Target: chain-length determining protein.

Target sequence: MNKEQIIADLNELFKQRKEFYAFFDAKIPKKEGLNIFDFEKLDDANLRDFHKLFHRYDYAIRKLLPRIYKAYDIDMDKDLSKDF

Starting nanobody, numbered sequentially along the chain: QVQLVESGGGLVQPGGSLRLSCAASGFNFGLYAMNWVRQPPGKGLEWVSGISDTGFFATYADSVEGRFTIIRDNDKKMVYLQMTSLKTEDTAVYYCAKDGAFGPSSEDELEDLDSEGQGTQVTVSS

This is the structural model for those sequences.
Amino acid sequence: MNKEQIIADLNELFKQRKEFYAFFDAKIPKKEGLNIFDFEKLDDANLRDFHKLFHRYDYAIRKLLPRIYKAYDIDMDKDLSKDF
Amino acid sequence: QVQLVESGGGLVQPGGSLRLSCAASGFNFGLYAMNWVRQPPGKGLEWVSGISDTGFFATYADSVEGRFTIIRDNDKKMVYLQMTSLKTEDTAVYYCAKDGAFGPSSEDELEDLDSEGQGTQVTVSS
């Protein structure tokens, strides 16, 4: 797998991640005057649990990224799409 | 090249409030978690707060939770720290720090922060 293919896959990964957070942004209440999710105001326990699981999954993926960038000589700021 | 410029520090009385600002440039700001760290007089760096790349999640050191609020504006490439109920123990140079694409840092991960600015001085005294 070459650098160009890895970059395309990473750009797609981040595009899909943005769509997940757009879904959460539309459904999870925000703290007053802020853009921070307020789970205490959320009355959907399944959505709260799903978001918590996704956040943990997202963090696990993000911990892998530096290894991928180093392995393929990827510069996040130059090589990845800025459309996320 | 990465540039982080902190501002908004100053001298305040205990119980007072300040809002620190961090202007970011030279990197794809929206991809990174951002943090505030501080260096009290004669001490090492201490993690204060972090915010996820999307801005939806914020974390705080126990010593500041309930008093400080971290905020980011990805359109303006800004990070803020709204500080209230300030104590003399909050006296420090405050630094904005770029995370290496991880989520918000913790005290154990301070040395893994990618870049820091020059800092802004906050002094809390009567």

Nothing here was measured; all structures and outcomes are computed predictions.

## Variant 1: F56A

Carrying F56A, the binder was predicted to bind less well than the starting design, which remained the incumbent. Binder Phe56 had lain against target Tyr21, Asp25, Lys30, Asn35 and Phe37, its backbone hydrogen-bonded to that of Phe37. The alanine variant could not be placed reliably, perhaps because a methyl group cannot fill the space left by the ring.

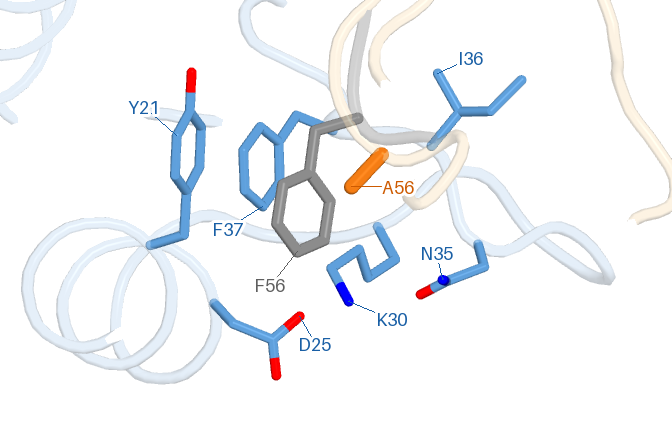
F56A, with the old side chain in gray, the new one in orange and target residues, including Tyr21, Asp25 and Phe37, in blue. The close-ups each come from a single predicted structure, whose polar contacts are dashed; only those that persist from model to model count as bonds in the text.

## Variant 2: T54S

Predicted binding with T54S worsened sharply. Binder Thr54 had rested on target Tyr21, and with serine no dependable binding position emerged. Serine keeps the hydroxyl but lacks the methyl group, so that small nonpolar contact may have mattered.

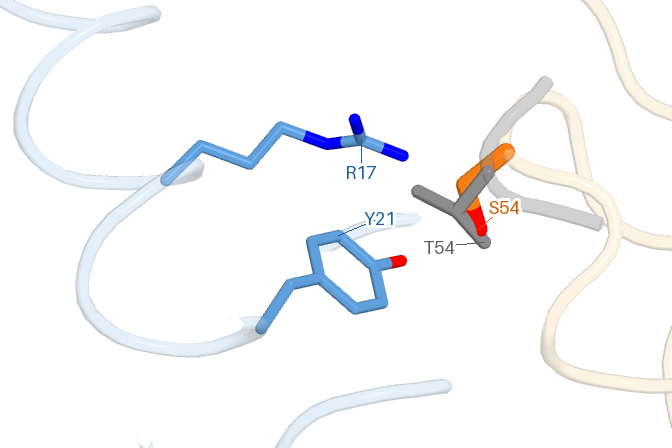
T54S beside target Arg17 and Tyr21.

## Variant 3: Y32I

The modeled complex suggested that Y32I left binding about the same, and the swap was not kept. Isoleucine preserved the tyrosine's contact with target Met76 but not its hydrogen bond to Asp77, while binder Leu31 gained contact with target Phe14. Either the bond was worth little or the new packing offset its loss.

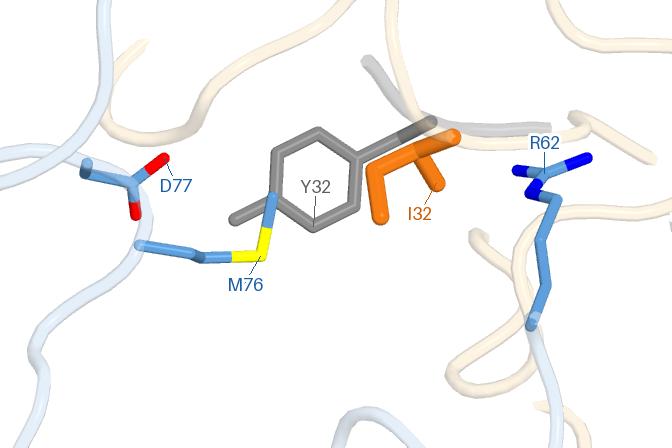
Y32I with target Arg62, Met76 and Asp77.

## Variant 4: F56W

With F56W, the binder's predicted binding was greatly impaired. The phenylalanine had fitted between target Tyr21 and the loop bearing Asn35 and Phe37, but tryptophan gave no trustworthy complex. Its double ring was probably too large for the site.

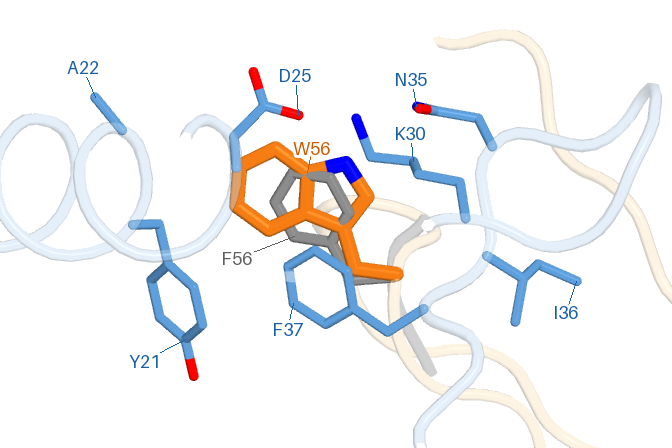
F56W among target Tyr21, Ala22, Asp25, Asn35 and Phe37.

## Variant 5: Y32R

Computed binding with Y32R improved greatly, and this variant became the incumbent. Arginine still lay against target Met76 and replaced the tyrosine's hydrogen bond to Asp77 with a salt bridge. Binder Phe27 also gained contact with target Asp77, as did binder Leu31 with target Phe14. Arginine likely suited the spot by offering an aliphatic stem to the methionine and a positive tip to the carboxylate.

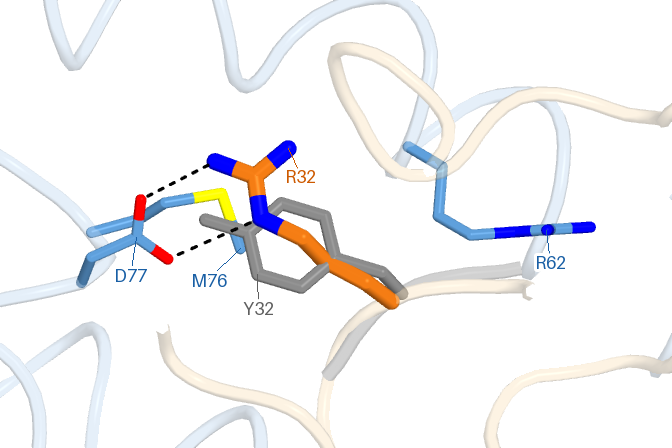
Y32R with target Arg62, Met76 and Asp77.

## Variant 6: F56I

Modeling suggested that F56I, added to the Y32R incumbent, loosened binding severely. No reliable arrangement replaced the ring's contacts around target Tyr21 and Phe37. Hydrophobicity alone seemed insufficient, with branched isoleucine a poor match for a site that had held a flat ring.

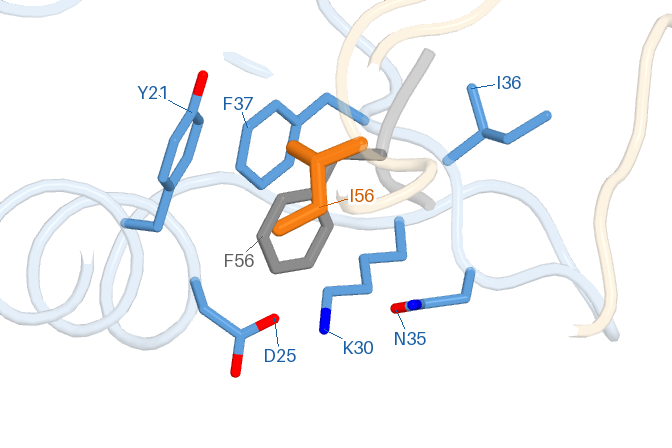
F56I among target Tyr21, Asp25, Lys30 and Phe37.

## Variant 7: L31D

Carrying L31D, the binder was expected to bind far more weakly than the incumbent. Binder Leu31 had nestled against target Phe14, Met76 and Phe84, whereas the aspartate variant's placement was uncertain. Burying a carboxylate in this nonpolar patch would presumably cost it its hydration for little return.

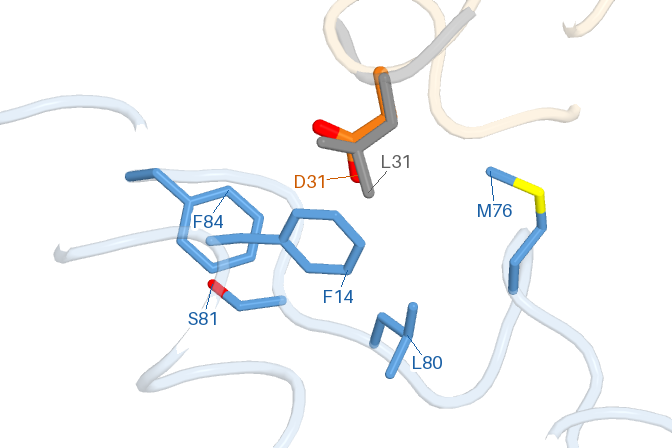
L31D laid onto the earlier design's pose, with target Phe14, Met76, Leu80 and Phe84.

## Variant 8: G55P

Predicted binding with G55P fell steeply. Like glycine, proline only grazed target Asn35 and Ile36, and the losses appeared elsewhere. Binder Phe27 left target Asp77, and binder Asn28 lost its hydrogen bonds to the backbone of target Met76 and Ser81. Proline's restricted backbone may have altered the loop and shifted how the nanobody sat.

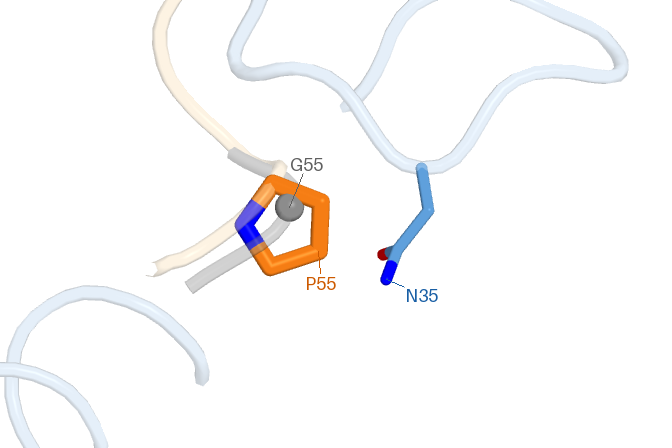
G55P next to target Asn35.

## Variant 9: R32K

The modeled complex indicated that R32K loosened binding greatly. Lysine kept the contact with target Met76 but lost the salt bridge to Asp77, and binder Asn28 lost its hydrogen bond to the backbone of target Ser81. Positive charge was apparently not enough without arginine's reach and broad guanidinium group.

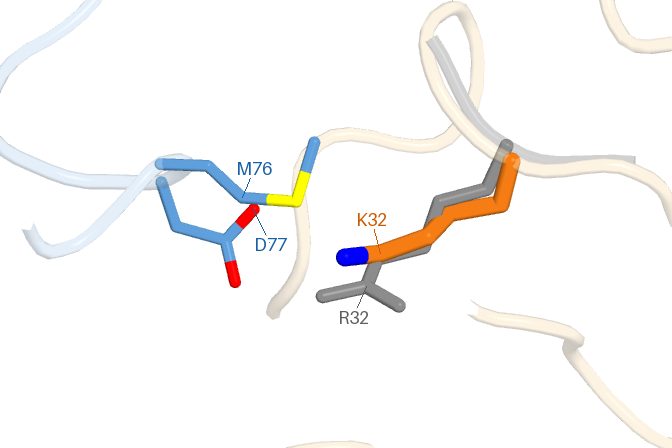
R32K with target Met76 and Asp77.

## Variant 10: F56Y

With F56Y, the binder was essentially unchanged in predicted binding, so Phe56 stayed. Tyrosine reproduced the phenylalanine's packing and its backbone bond to target Phe37, and added a hydrogen bond to target Asp25. The shared ring seemed to be what counted, with the new bond perhaps only repaying the cost of displacing water.

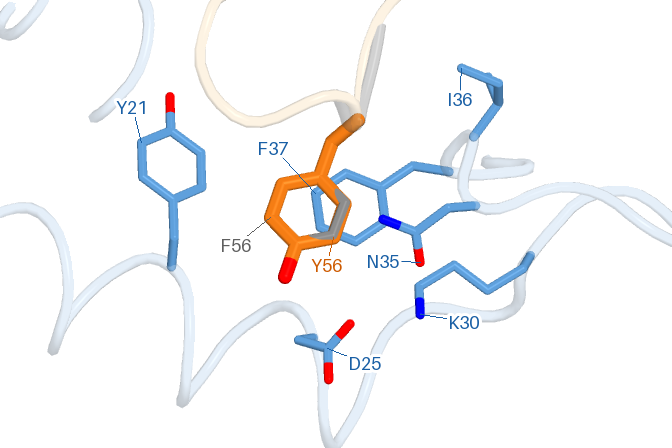
F56Y among target Tyr21, Asp25, Asn35 and Phe37.

## Variant 11: N28I

Computed binding with N28I became much worse. Isoleucine still touched target Asp77 and Lys82, and its backbone still bonded to Asp77. However, the asparagine's hydrogen bonds to the backbone of target Met76 and Ser81 disappeared, as did the contact between binder Phe27 and target Asp77. This target loop appeared to need a polar partner for its main chain.

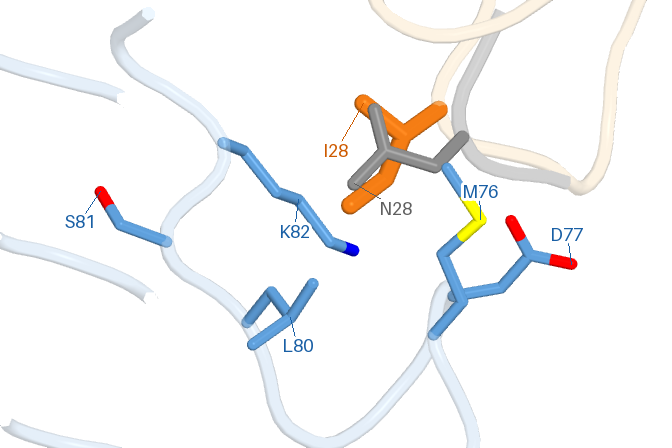
N28I with target Met76, Asp77, Ser81 and Lys82.

## Variant 12: R32G

The model suggested that R32G made binding far looser than the incumbent's. Glycine had no lasting contact with the target, giving up both the packing against Met76 and the salt bridge to Asp77. Binder Asn28 also lost its bond to the backbone of target Met76, suggesting that the arginine helped hold neighboring contacts in place.

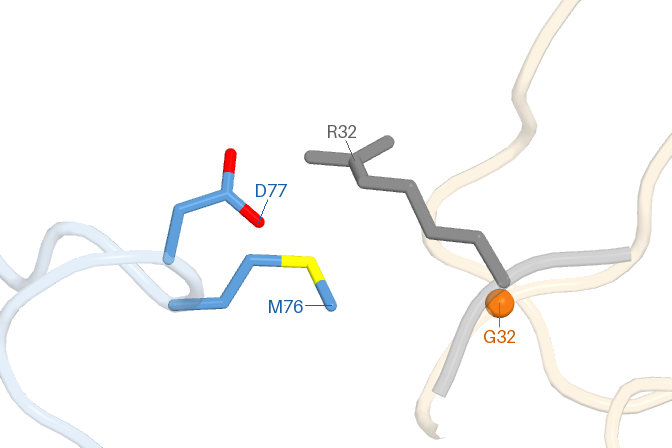
R32G with target Met76 and Asp77.

## Variant 13: G55T

Carrying G55T, the binder was strongly impaired in predicted binding. Threonine formed a hydrogen bond to target Asn35, which glycine had only brushed, so the contacts did not explain the result. As with proline, the binder loop may have needed a backbone shape that glycine adopts more easily.

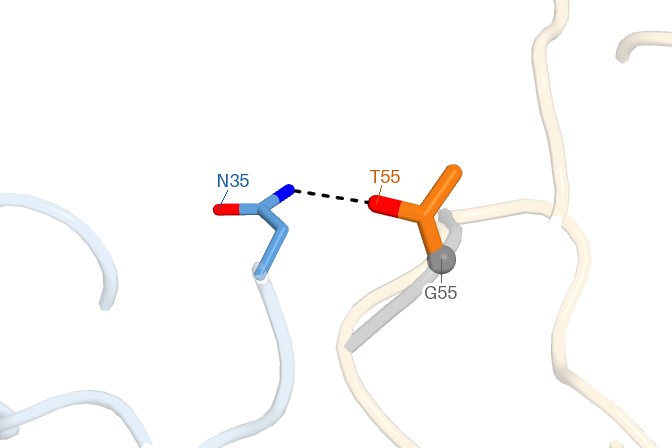
G55T next to target Asn35.

## Variant 14: T54W

Modeled binding with T54W worsened greatly. Tryptophan kept the threonine's contact with target Tyr21 and also reached Lys18 and Phe84, so lost packing was not the explanation. Together with the serine result, this suggested a position suited to threonine's particular size and branched shape.

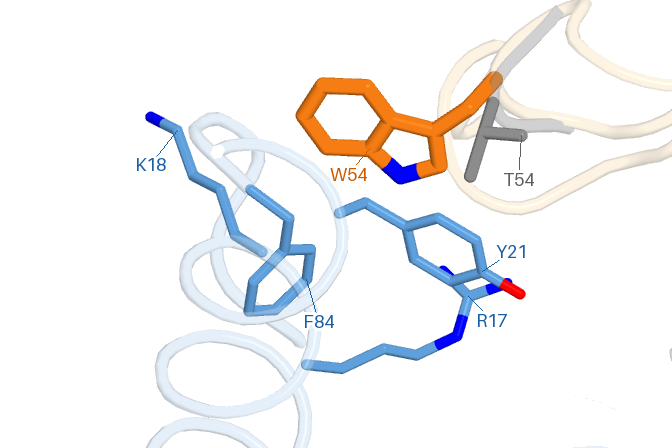
T54W with target Arg17, Lys18, Tyr21 and Phe84.

## Variant 15: F57Y

The modeled complex suggested that F57Y tightened binding, and the swap joined Y32R in the incumbent. Binder Phe57 had touched target Phe37, Phe39, His51 and His55. Tyrosine traded the Phe39 contact for one with target Tyr21, kept the rest and hydrogen-bonded to His51. The gain plausibly came from giving the histidine a polar partner while preserving aromatic packing.

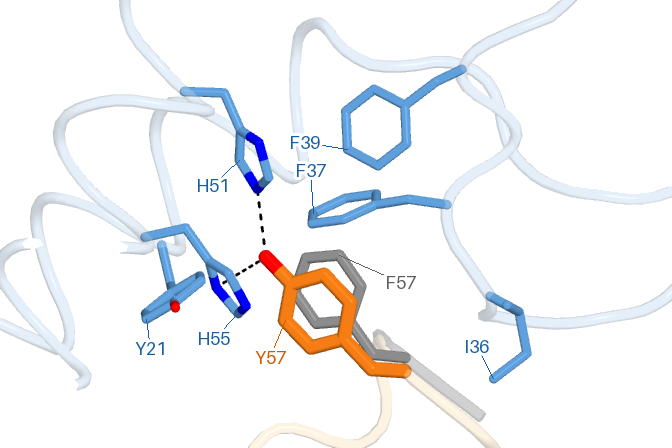
F57Y among target Tyr21, Phe37, Phe39, His51 and His55.

## Variant 16: F56N

With F56N, the binder was predicted to bind far less well than the Y32R+F57Y incumbent. Asparagine kept the backbone bond and packing with target Phe37 and bonded to the backbone of Asn35, but the ring's other packing was gone. Binder Tyr57 also came away from target Tyr21 and Phe37, and binder Asn28 lost its bond to target Met76. The ring may therefore have supported its neighbor as well as filling its own site.

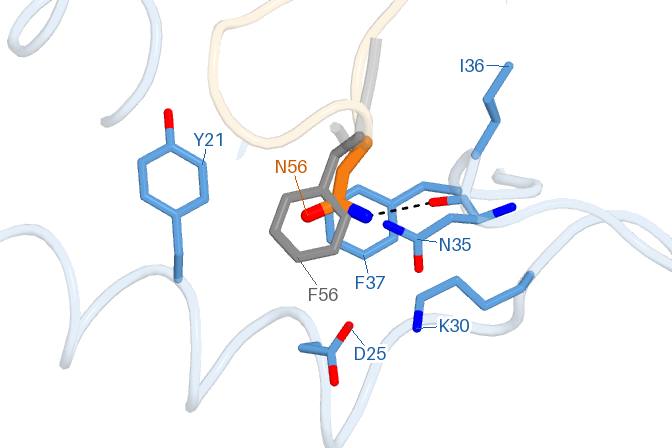
F56N among target Tyr21, Asp25, Asn35 and Phe37.

## Variant 17: F56R

Predicted binding with F56R worsened. Arginine kept the contacts with target Asn35 and Phe37 and formed a salt bridge with Asp25, while binder Tyr57 gained contact with target Phe39. However, the arginine no longer lay against target Tyr21, and its charge sat close to target Lys30. Repulsion and lost ring packing probably outweighed the salt bridge.

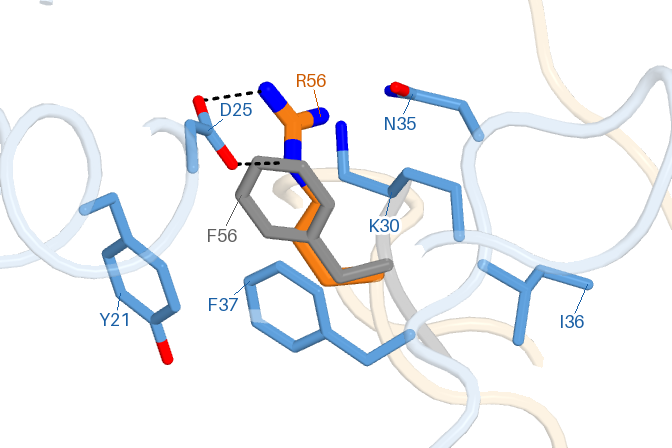
F56R among target Tyr21, Asp25, Lys30 and Phe37.

## Variant 18: G55L

Modeling indicated that G55L loosened binding severely. Glycine had only skimmed target Asn35 and Ile36, and the leucine variant yielded no dependable complex to inspect. The result fitted those for proline and threonine, again pointing to a need for glycine's flexibility or small size.

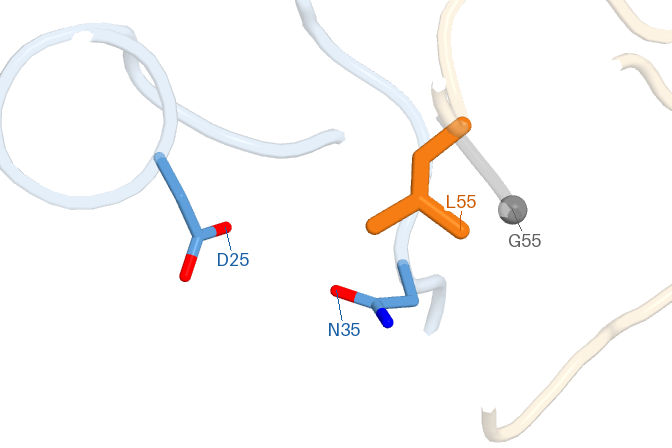
G55L near target Asp25 and Asn35.

## Variant 19: F102S

Carrying F102S, the binder was about level with the incumbent in predicted binding, and the swap was not kept. The phenylalanine had lain against target Phe14, Arg62 and Leu65, while serine scarcely reached Arg62. Binder Tyr57 and Ala58 gained contacts with target Phe39 and Ile36, respectively. These may have compensated, or the ring may have contributed little.

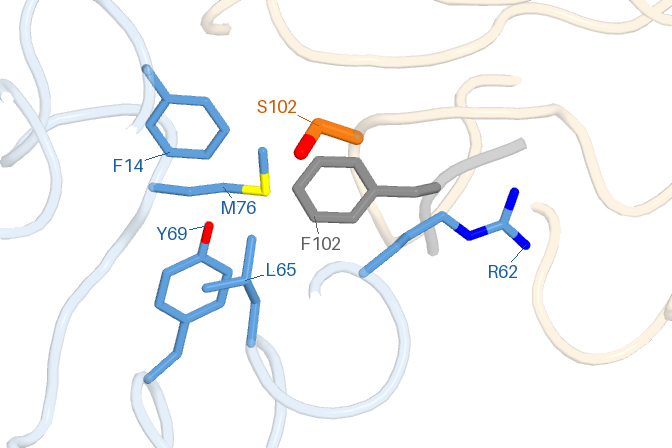
F102S with target Phe14, Arg62 and Leu65.

## The final design

The best design was Y32R+F57Y. It was predicted to bind far better than the starting nanobody, and its interface was modeled with confidence.

Final sequence: QVQLVESGGGLVQPGGSLRLSCAASGFNFGLRAMNWVRQPPGKGLEWVSGISDTGFYATYADSVEGRFTIIRDNDKKMVYLQMTSLKTEDTAVYYCAKDGAFGPSSEDELEDLDSEGQGTQVTVSS

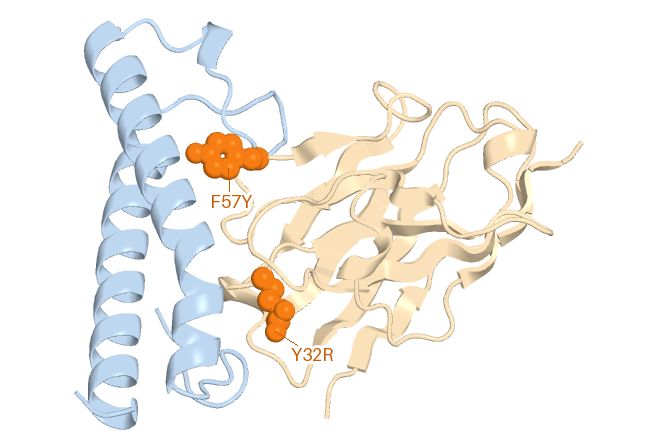
The whole final complex, with the target in pale blue, the binder in pale orange and the Y32R+F57Y side chains as orange spheres.

## What the target wants from a binder

Along the target loop from Met76 to Phe84, the predictions favored specific polar partners beside a hydrophobic anchor. Binder position 32 did best as arginine, which paired with target Asp77 where lysine did not. Binder Asn28 offered an amide to the backbone of target Met76 and Ser81, and binder Leu31 gave nonpolar packing against target Phe14, Leu80 and Phe84.

Around target Tyr21 and Phe37, the predictions favored adjacent aromatic rings on the binder: phenylalanine or tyrosine at 56, and tyrosine at 57 to bond with target His51. Just before them, binder Thr54 and Gly55 outperformed every replacement tried. Binder Phe102 appeared dispensable. The salt bridge from binder Asp53 to target Arg17, and the packing of binder Thr69 and Ile71 against target Leu34, were present but untested.

The predictions argued against a negative charge at binder position 31, a hydrophobic replacement at 28, trimming or greatly enlarging Thr54, adding a side chain at 55, and departing from a single six-membered ring at 56. An added hydrogen bond or salt bridge was favored only where the side chain also preserved most of the existing packing, and even then it did not guarantee a predicted gain.